A tryptophan, the only one in the site, sits near one end of a mostly helical binding surface on a polymerase beta nucleotidyltransferase domain-containing protein from unclassified Nitrospinota. The binder is a 76-residue minibinder that meets this surface with two helices. All structures and binding changes here are predictions, not measurements.

Target sequence: MDDIITYKLTESEKDKIISIIKSELEGREDIVFAYIYGSLVDPEMTFYRDIDIGIYAADMEKAKEWNYDIRIGIDIEKILRSEGFGIPVDIRVINISDVLYVHKVIQGRLLFTKDEDLWADFVVDVSMRYNDIAPVFNHYFNEAHLEK

Starting binder: DDDDDDDDDEERRERAEKIAAVIIVLARQAAILAKVLEHYKRKGSDPKKIERVEQQLQQIIQQIAQLLDEFIELLQ

Backbone model:
Amino acid sequence: MDDIITYKLTESEKDKIISIIKSELEGREDIVFAYIYGSLVDPEMTFYRDIDIGIYAADMEKAKEWNYDIRIGIDIEKILRSEGFGIPVDIRVINISDVLYVHKVIQGRLLFTKDEDLWADFVVDVSMRYNDIAPVFNHYFNEAHLEK
Amino acid sequence: DDDDDDDDDEERRERAEKIAAVIIVLARQAAILAKVLEHYKRKGSDPKKIERVEQQLQQIIQQIAQLLDEFIELLQ
């Protein structure tokens, strides 16, 4: 087991990183809205392995290309390195992603949306689909009174 | 007291912790949907979209209330 690289970030450094990512993603015509989620938006965290970003792409066929999100991540990492930040950026397309994953993404922070109605409709759809497949919550709830 | 068992107390505590975790997830879902509902109302969105979100939110609030009753009972 080799060492896992972690990065310590002040609140000011986190704000700067988020601002850079927001500006770069918002400037692209192919991205409708984006979320930052995971450890960077957790108020109790000070050490991070990477930055987790979910993007909603305007063009589904382009978004299906295997390297679409990877190339966006590389572009953002390049800009962050020029500002003194070596932390990796994990970009994932959320248009076609599994509902359990996307439900985690939308619990994060919305960086921007260019289409508020599309964003709202997406959030509602994800929330409803998640509730359809969350029998785990019902299971824990229904076990409460079977034992004496 | 033959029914005061350390194993029973530990099981009740573990169950209460699981219920609390589920309540937290549901509360986050409710907060997200409340923001969307306010957006729809400000924009004058399709009343059917508003009704769907209100019904979903009511269901989540009911689930939280039921879980809170169970949680409180386990702590007694």

Residues numbered above 100 are the target's; all others mentioned are the binder's. Each step modifies the reference, meaning the best design so far, and is compared with it.

Step 1 changes His39, which rests against Glu116 and hydrogen-bonds to Asp117, to Tyr. The result is a stronger predicted binder, so Tyr39 stays. It keeps both interactions and also reaches Trp119 and Ala120, suggesting that the larger ring covers this patch more fully.

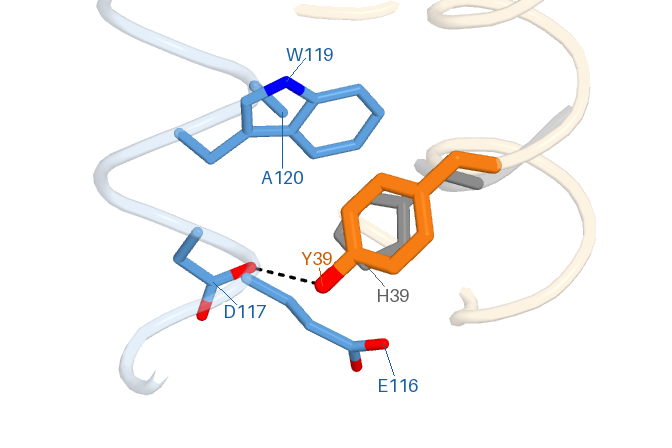
His39 to Tyr, with the old side chain gray, the new one orange, and target Glu116, Asp117, Trp119 and Ala120 blue. In every panel, a dashed line is a polar contact in that particular model; the text counts only contacts that most of the models share.

Step 2 changes Arg15, which lies against Tyr140 and hydrogen-bonds to it, to Lys. This appears inconsequential for predicted binding, and Arg15 remains. Lysine only grazes His145, so the Tyr140 interaction may contribute little.

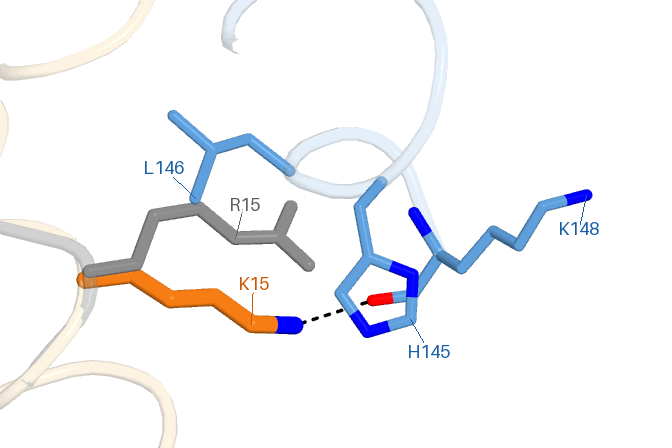
Arg15 to Lys near target His145, Leu146 and Lys148, with the old binder overlaid on the new pose.

Step 3 takes Val36, nestled against Trp119, Ala120, Val123 and Val124, to Ala. The variant is expected to gain affinity and becomes the reference. Alanine only brushes the last three, while binder Ile32 gains contact with Val123. A smaller side chain may let the helices settle together more comfortably.

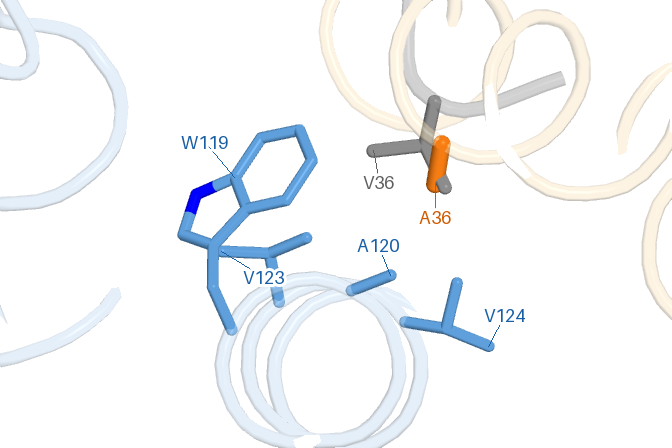
Val36 to Ala opposite target Trp119, Ala120, Val123 and Val124.

Step 4 changes Val22, in light contact with Asn138, to Leu. The modelled complex is likely no tighter or looser, and the reference stands. Leucine reaches Tyr140 and Ala36 meets Ala120, but Gln29 loses Tyr130, so the changes may cancel.

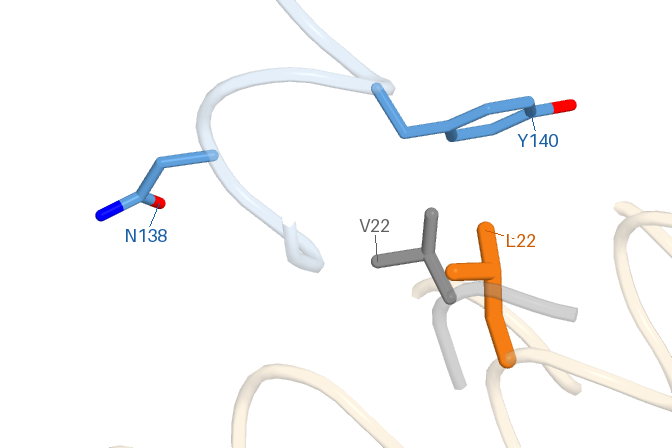
Val22 to Leu beside target Asn138 and Tyr140.

Step 5 changes Ile60, which just grazes Asn131, to Ser. This is predicted to enhance affinity and is kept. Serine has no steady target contact at this stage, and Gln29 loses Tyr130, so the contacts don't explain the gain.

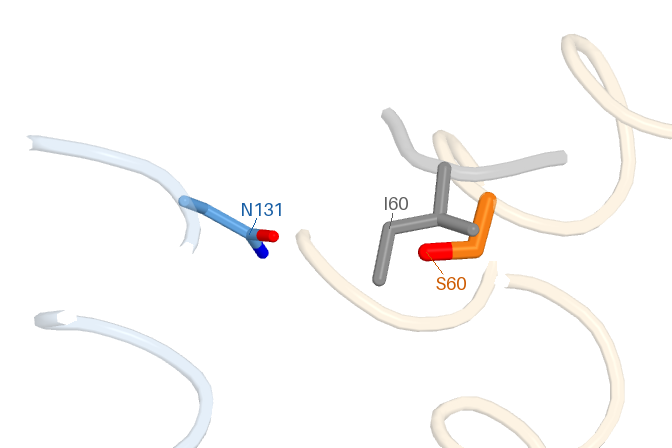
Ile60 to Ser near target Asn131.

Step 6 combines Val22 to Leu, Ile32 to Thr, Ala34 to Arg and Gln63 to Ile. Of the old residues, only Ile32 steadily touches the target, at Ile106, Gln107 and Val123. With these in place, computed binding is stronger, and all four carry forward. The pose shifts: Leu22 meets Val136, Ile63 meets Phe137, Thr32 retains Val123, and Arg34 has no steady partner. The new hydrophobic contacts may help, but no single replacement can be credited.

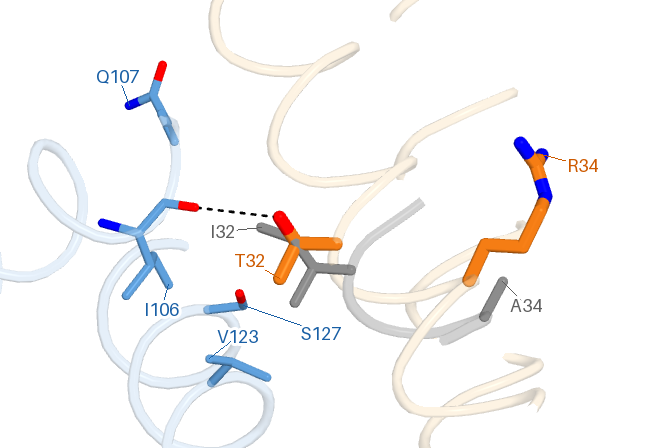
Ile32 to Thr and Ala34 to Arg, with target Ile106, Gln107, Val123 and Ser127.

Step 7 changes Gln56, which leans on Met128, to Ser. That leaves a weaker predicted binder and is dropped. Serine still touches Met128 and even adds a hydrogen bond to Asn131. Perhaps so small and polar a side chain covers the methionine poorly.

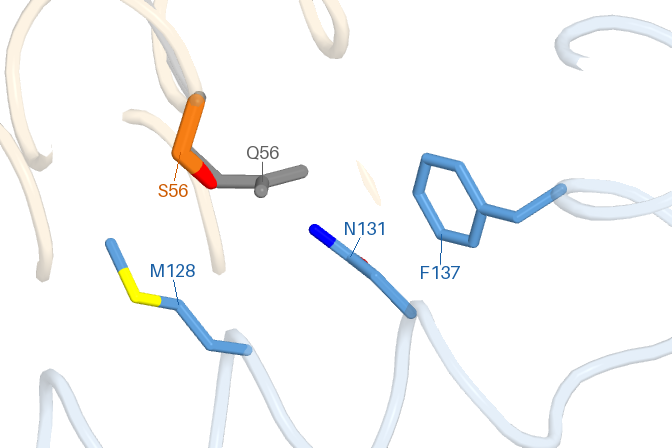
Gln56 to Ser with target Met128, Asn131 and Phe137.

Step 8 takes Gln29, which hydrogen-bonds to His103 and Asn131 and touches Ser127, to Gly. This appears detrimental to predicted binding and is not kept. Glycine only skims His103, Gln107 and Ser127. Binder Thr32, Lys35 and Ala36 pick up contacts, but in this reference those apparently don't repay the lost hydrogen bonds.

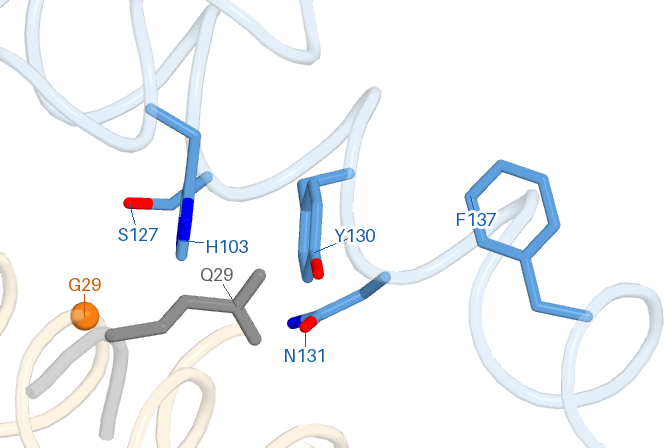
Gln29 to Gly among target His103, Ser127, Tyr130, Asn131 and Phe137.

Step 9 pairs Arg15 to Phe with Leu33 to Phe. Arg15 currently has no steady contact, while Leu33 sits on Val124 and Ser127. The variant is expected to lose affinity, so the reference stands. Phe15 finds no partner, Phe33 adds Met128 and Gln56 bonds to Asn131, but Ala36 loses Ala120. The ring at 33 might prop the helices apart, though its effect isn't isolated.

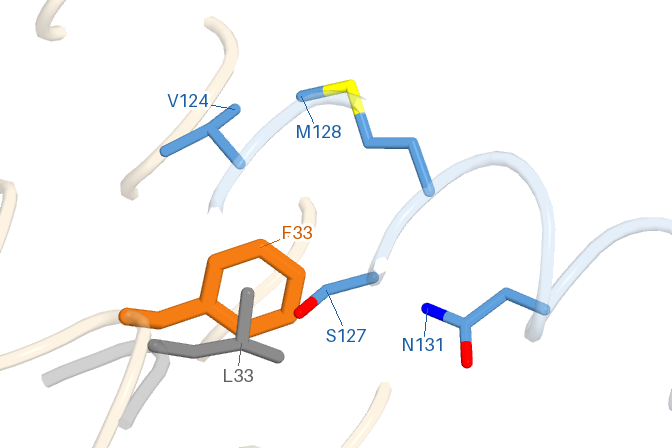
Leu33 to Phe facing target Val124, Ser127, Met128 and Asn131.

Step 10 makes Val25 to Ala, Gln56 to Val and Gln62 to Arg. Val25 brushes His103, Gln107 and Tyr130, Gln56 rests on Met128, and Gln62 has no steady partner. The modelled complex is likely tighter, and this becomes the reference.

In a shifted pose, Val56 covers Ser127 and Met128 and makes a backbone hydrogen bond to Asn131, while contacts at 25 and 62 are unchanged. Leu26 gains Tyr130, Arg28 bonds to Gln107 and Gln29 settles against His103, though Tyr40 loses contacts with Ala120 and Val124. The benefit may come from this overall reseating.

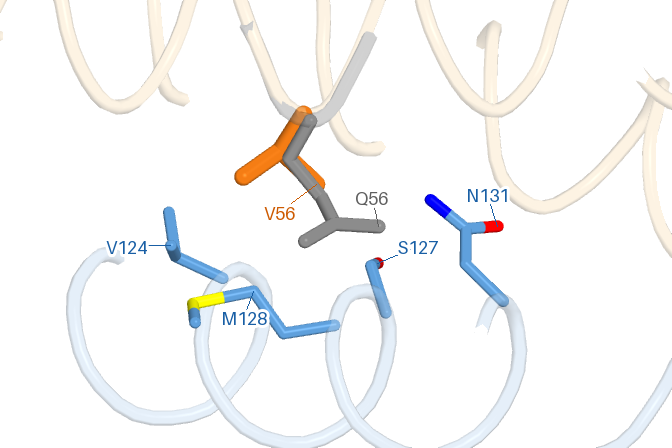
Gln56 to Val with target Val124, Ser127, Met128 and Asn131, the old binder overlaid on the new pose.

Step 11 combines Arg28 to Phe, Gln29 to Arg and Glu70 to Pro. Each old residue makes hydrogen bonds: Arg28 to Gln107, Gln29 to His103 and Asn131, and Glu70 to Asn138. The set is predicted to reduce affinity sharply and is discarded. The binder can no longer be placed reliably, so new contacts are unknown. Lost bonds, crowding at 29 and a proline in the second helix are all plausible causes.

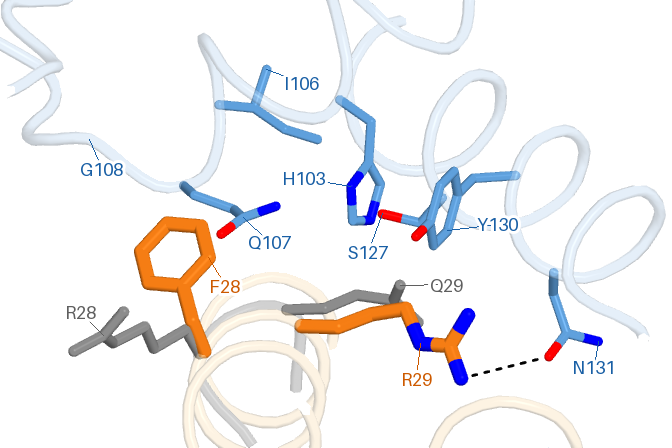
Gln29 to Arg and Arg28 to Phe, with target residues including His103, Gln107, Ser127 and Asn131.

Step 12 changes Gln59, which touches and hydrogen-bonds to Asn131, to Glu. With it in place, computed binding is about the same, and Gln59 stays. Glutamate keeps the contact without the bond and sits near the like-charged Asp132. Leu22 gains Asn138, possibly offsetting a small cost.

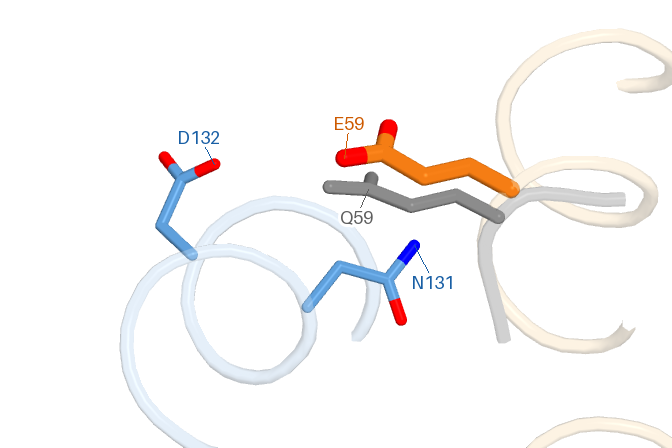
Gln59 to Glu beside target Asn131 and Asp132.

Step 13 makes Ala25 to Gly, Gln29 to Lys, Lys43 to Val and Arg52 to Lys. Beforehand, Ala25 skims His103, Gln107 and Tyr130, Gln29 bonds to His103 and Asn131, Lys43 forms a salt bridge with Asp117, and Arg52 has no steady contact. The result is a far weaker predicted binder, and nothing is kept.

The pose moves. Lys29 bonds to His103 but not Asn131, Gly25 only grazes Gln107, Val43 loses Asp117, and Lys52 meets Met128. Binder Arg28, Gln59 and Ile63 also lose interactions. A long, charged residue at 29 may fit badly, but the other replacements could share the blame.

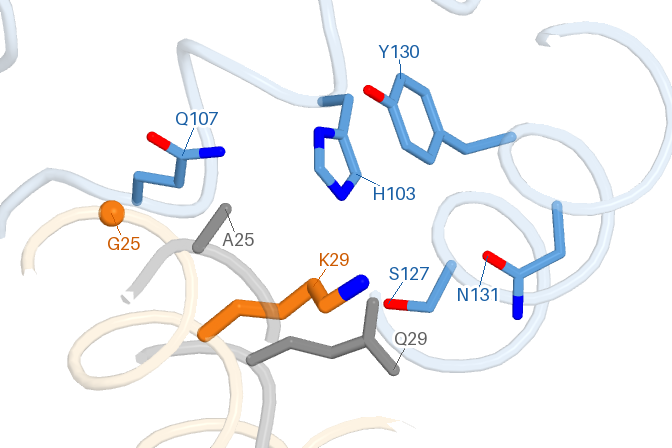
Gln29 to Lys and Ala25 to Gly, with target His103, Gln107, Ser127, Tyr130 and Asn131.

Step 14 pairs Gln29 to Gly with Val53 to Ala. Gln29 still links His103 and Asn131, and Val53 presses on Val124. The pair appears beneficial to predicted binding, and both carry forward. The new residues make only glancing contacts and Arg28 loses its bond to Gln107, but Leu22 gains Ala134, Leu33 gains Val123 and Tyr40 regains Val124. Less bulk may allow closer packing. Since Gly29 alone lowers predicted affinity in step 8, its effect probably depends on Ala53, the step 10 replacements, or both.

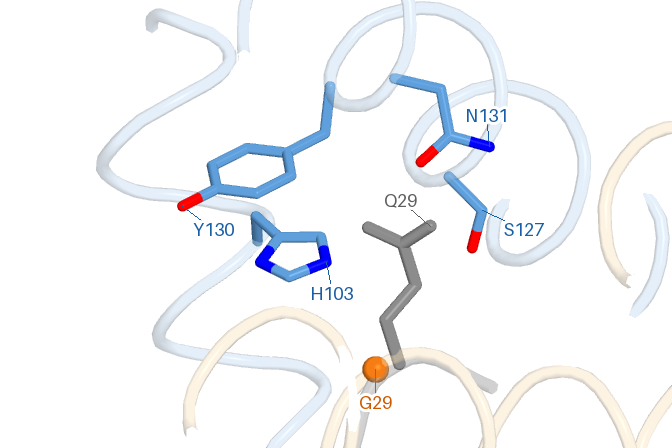
Gln29 to Gly facing target His103, Ser127, Tyr130 and Asn131.

Step 15 changes Gln59, still bonded to Asn131, to Arg. The variant is expected to match the reference's affinity and isn't adopted. Arginine touches Asn131, bonds to its backbone and forms a salt bridge with Asp132. Neither charge matters much at 59, perhaps because water screens the interaction.

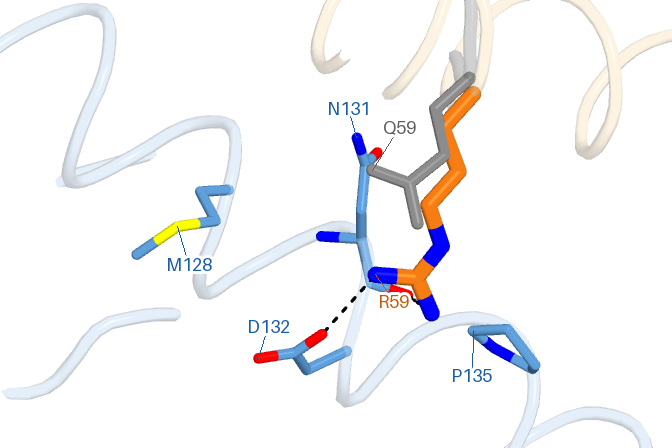
Gln59 to Arg with target Met128, Asn131, Asp132 and Pro135.

Step 16 combines Lys18 to Gly, Arg28 to Lys and Tyr39 to His. Lys18 touches Phe141, Arg28 touches Gln107, and Tyr39 spans Glu116, Asp117, Trp119 and Ala120. The modelled complex is likely about as tight, and the reference stands. Gly18 loses its contact, Lys28 keeps Gln107, and His39 retains Glu116 and the Asp117 hydrogen bond. Tyrosine's extra reach may matter less by now, or the other replacements may compensate.

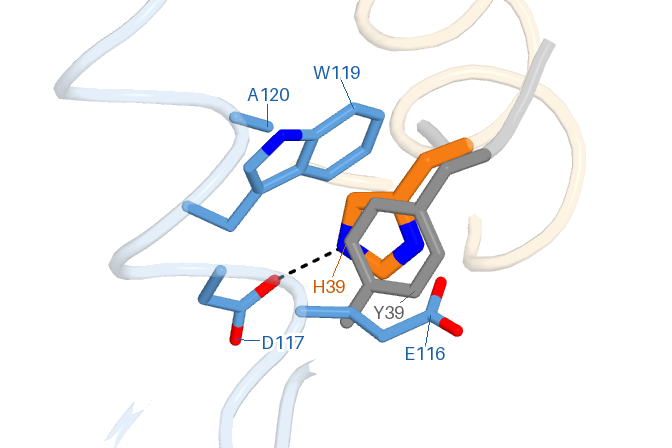
Tyr39 to His against target Glu116, Asp117, Trp119 and Ala120.

Step 17 changes Lys43, now without a steady target contact, to Arg. This is predicted to preserve affinity, and Lys43 remains. Arginine forms a salt bridge with Asp117, which may only just repay the cost of ordering a flexible side chain.

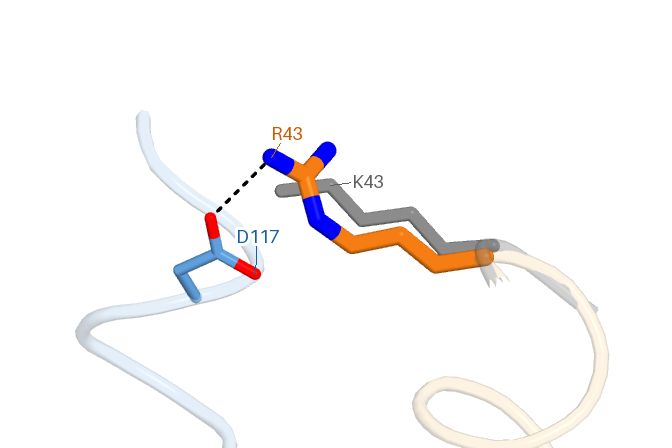
Lys43 to Arg near target Asp117.

The best design overall is the one from step 14. It is predicted to bind far better than the start, with a confidently modelled interface.

Final binder: DDDDDDDDDEERRERAEKIAALIIALARGAATLRKALEYYKRKGSDPKKIERAEQVLQQSIRIIAQLLDEFIELLQ

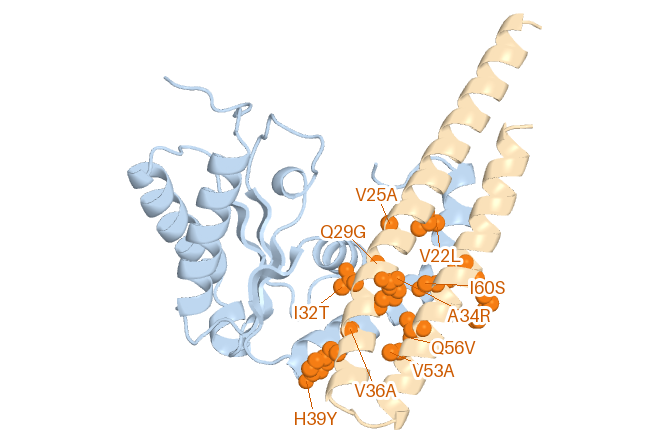
The final complex, with the target pale blue, the binder pale orange and side chains that differ from the start as orange spheres.

The predictions favor a close, largely nonpolar fit along the target from Ala120 to Phe137. Binder Leu22 and Leu26 cover Tyr130 and Ala134, Leu33 covers Val123 and Val124, and Val56 sits on Ser127 and Met128. Small residues suit the positions around them: Ala36 and Ser60 each help alone, whereas Ala25, Gly29, Thr32 and Ala53 are supported only in combinations. Tyr39 and Tyr40 combine ring packing with hydrogen bonds to Asp117 and Asp121, while Gln59 and Ser60 end up as polar partners for Asn131.

Arg42 and Lys49 pair with Glu116 and Asp121, but extra salt bridges from 43 or 59 bring no predicted gain. The models disfavor serine at 56, glycine at 29 without accompanying changes, and the paired phenylalanines at 15 and 33. The largest predicted losses come from combinations that put a long, positive residue at 29 alongside a new proline or glycine in a helix.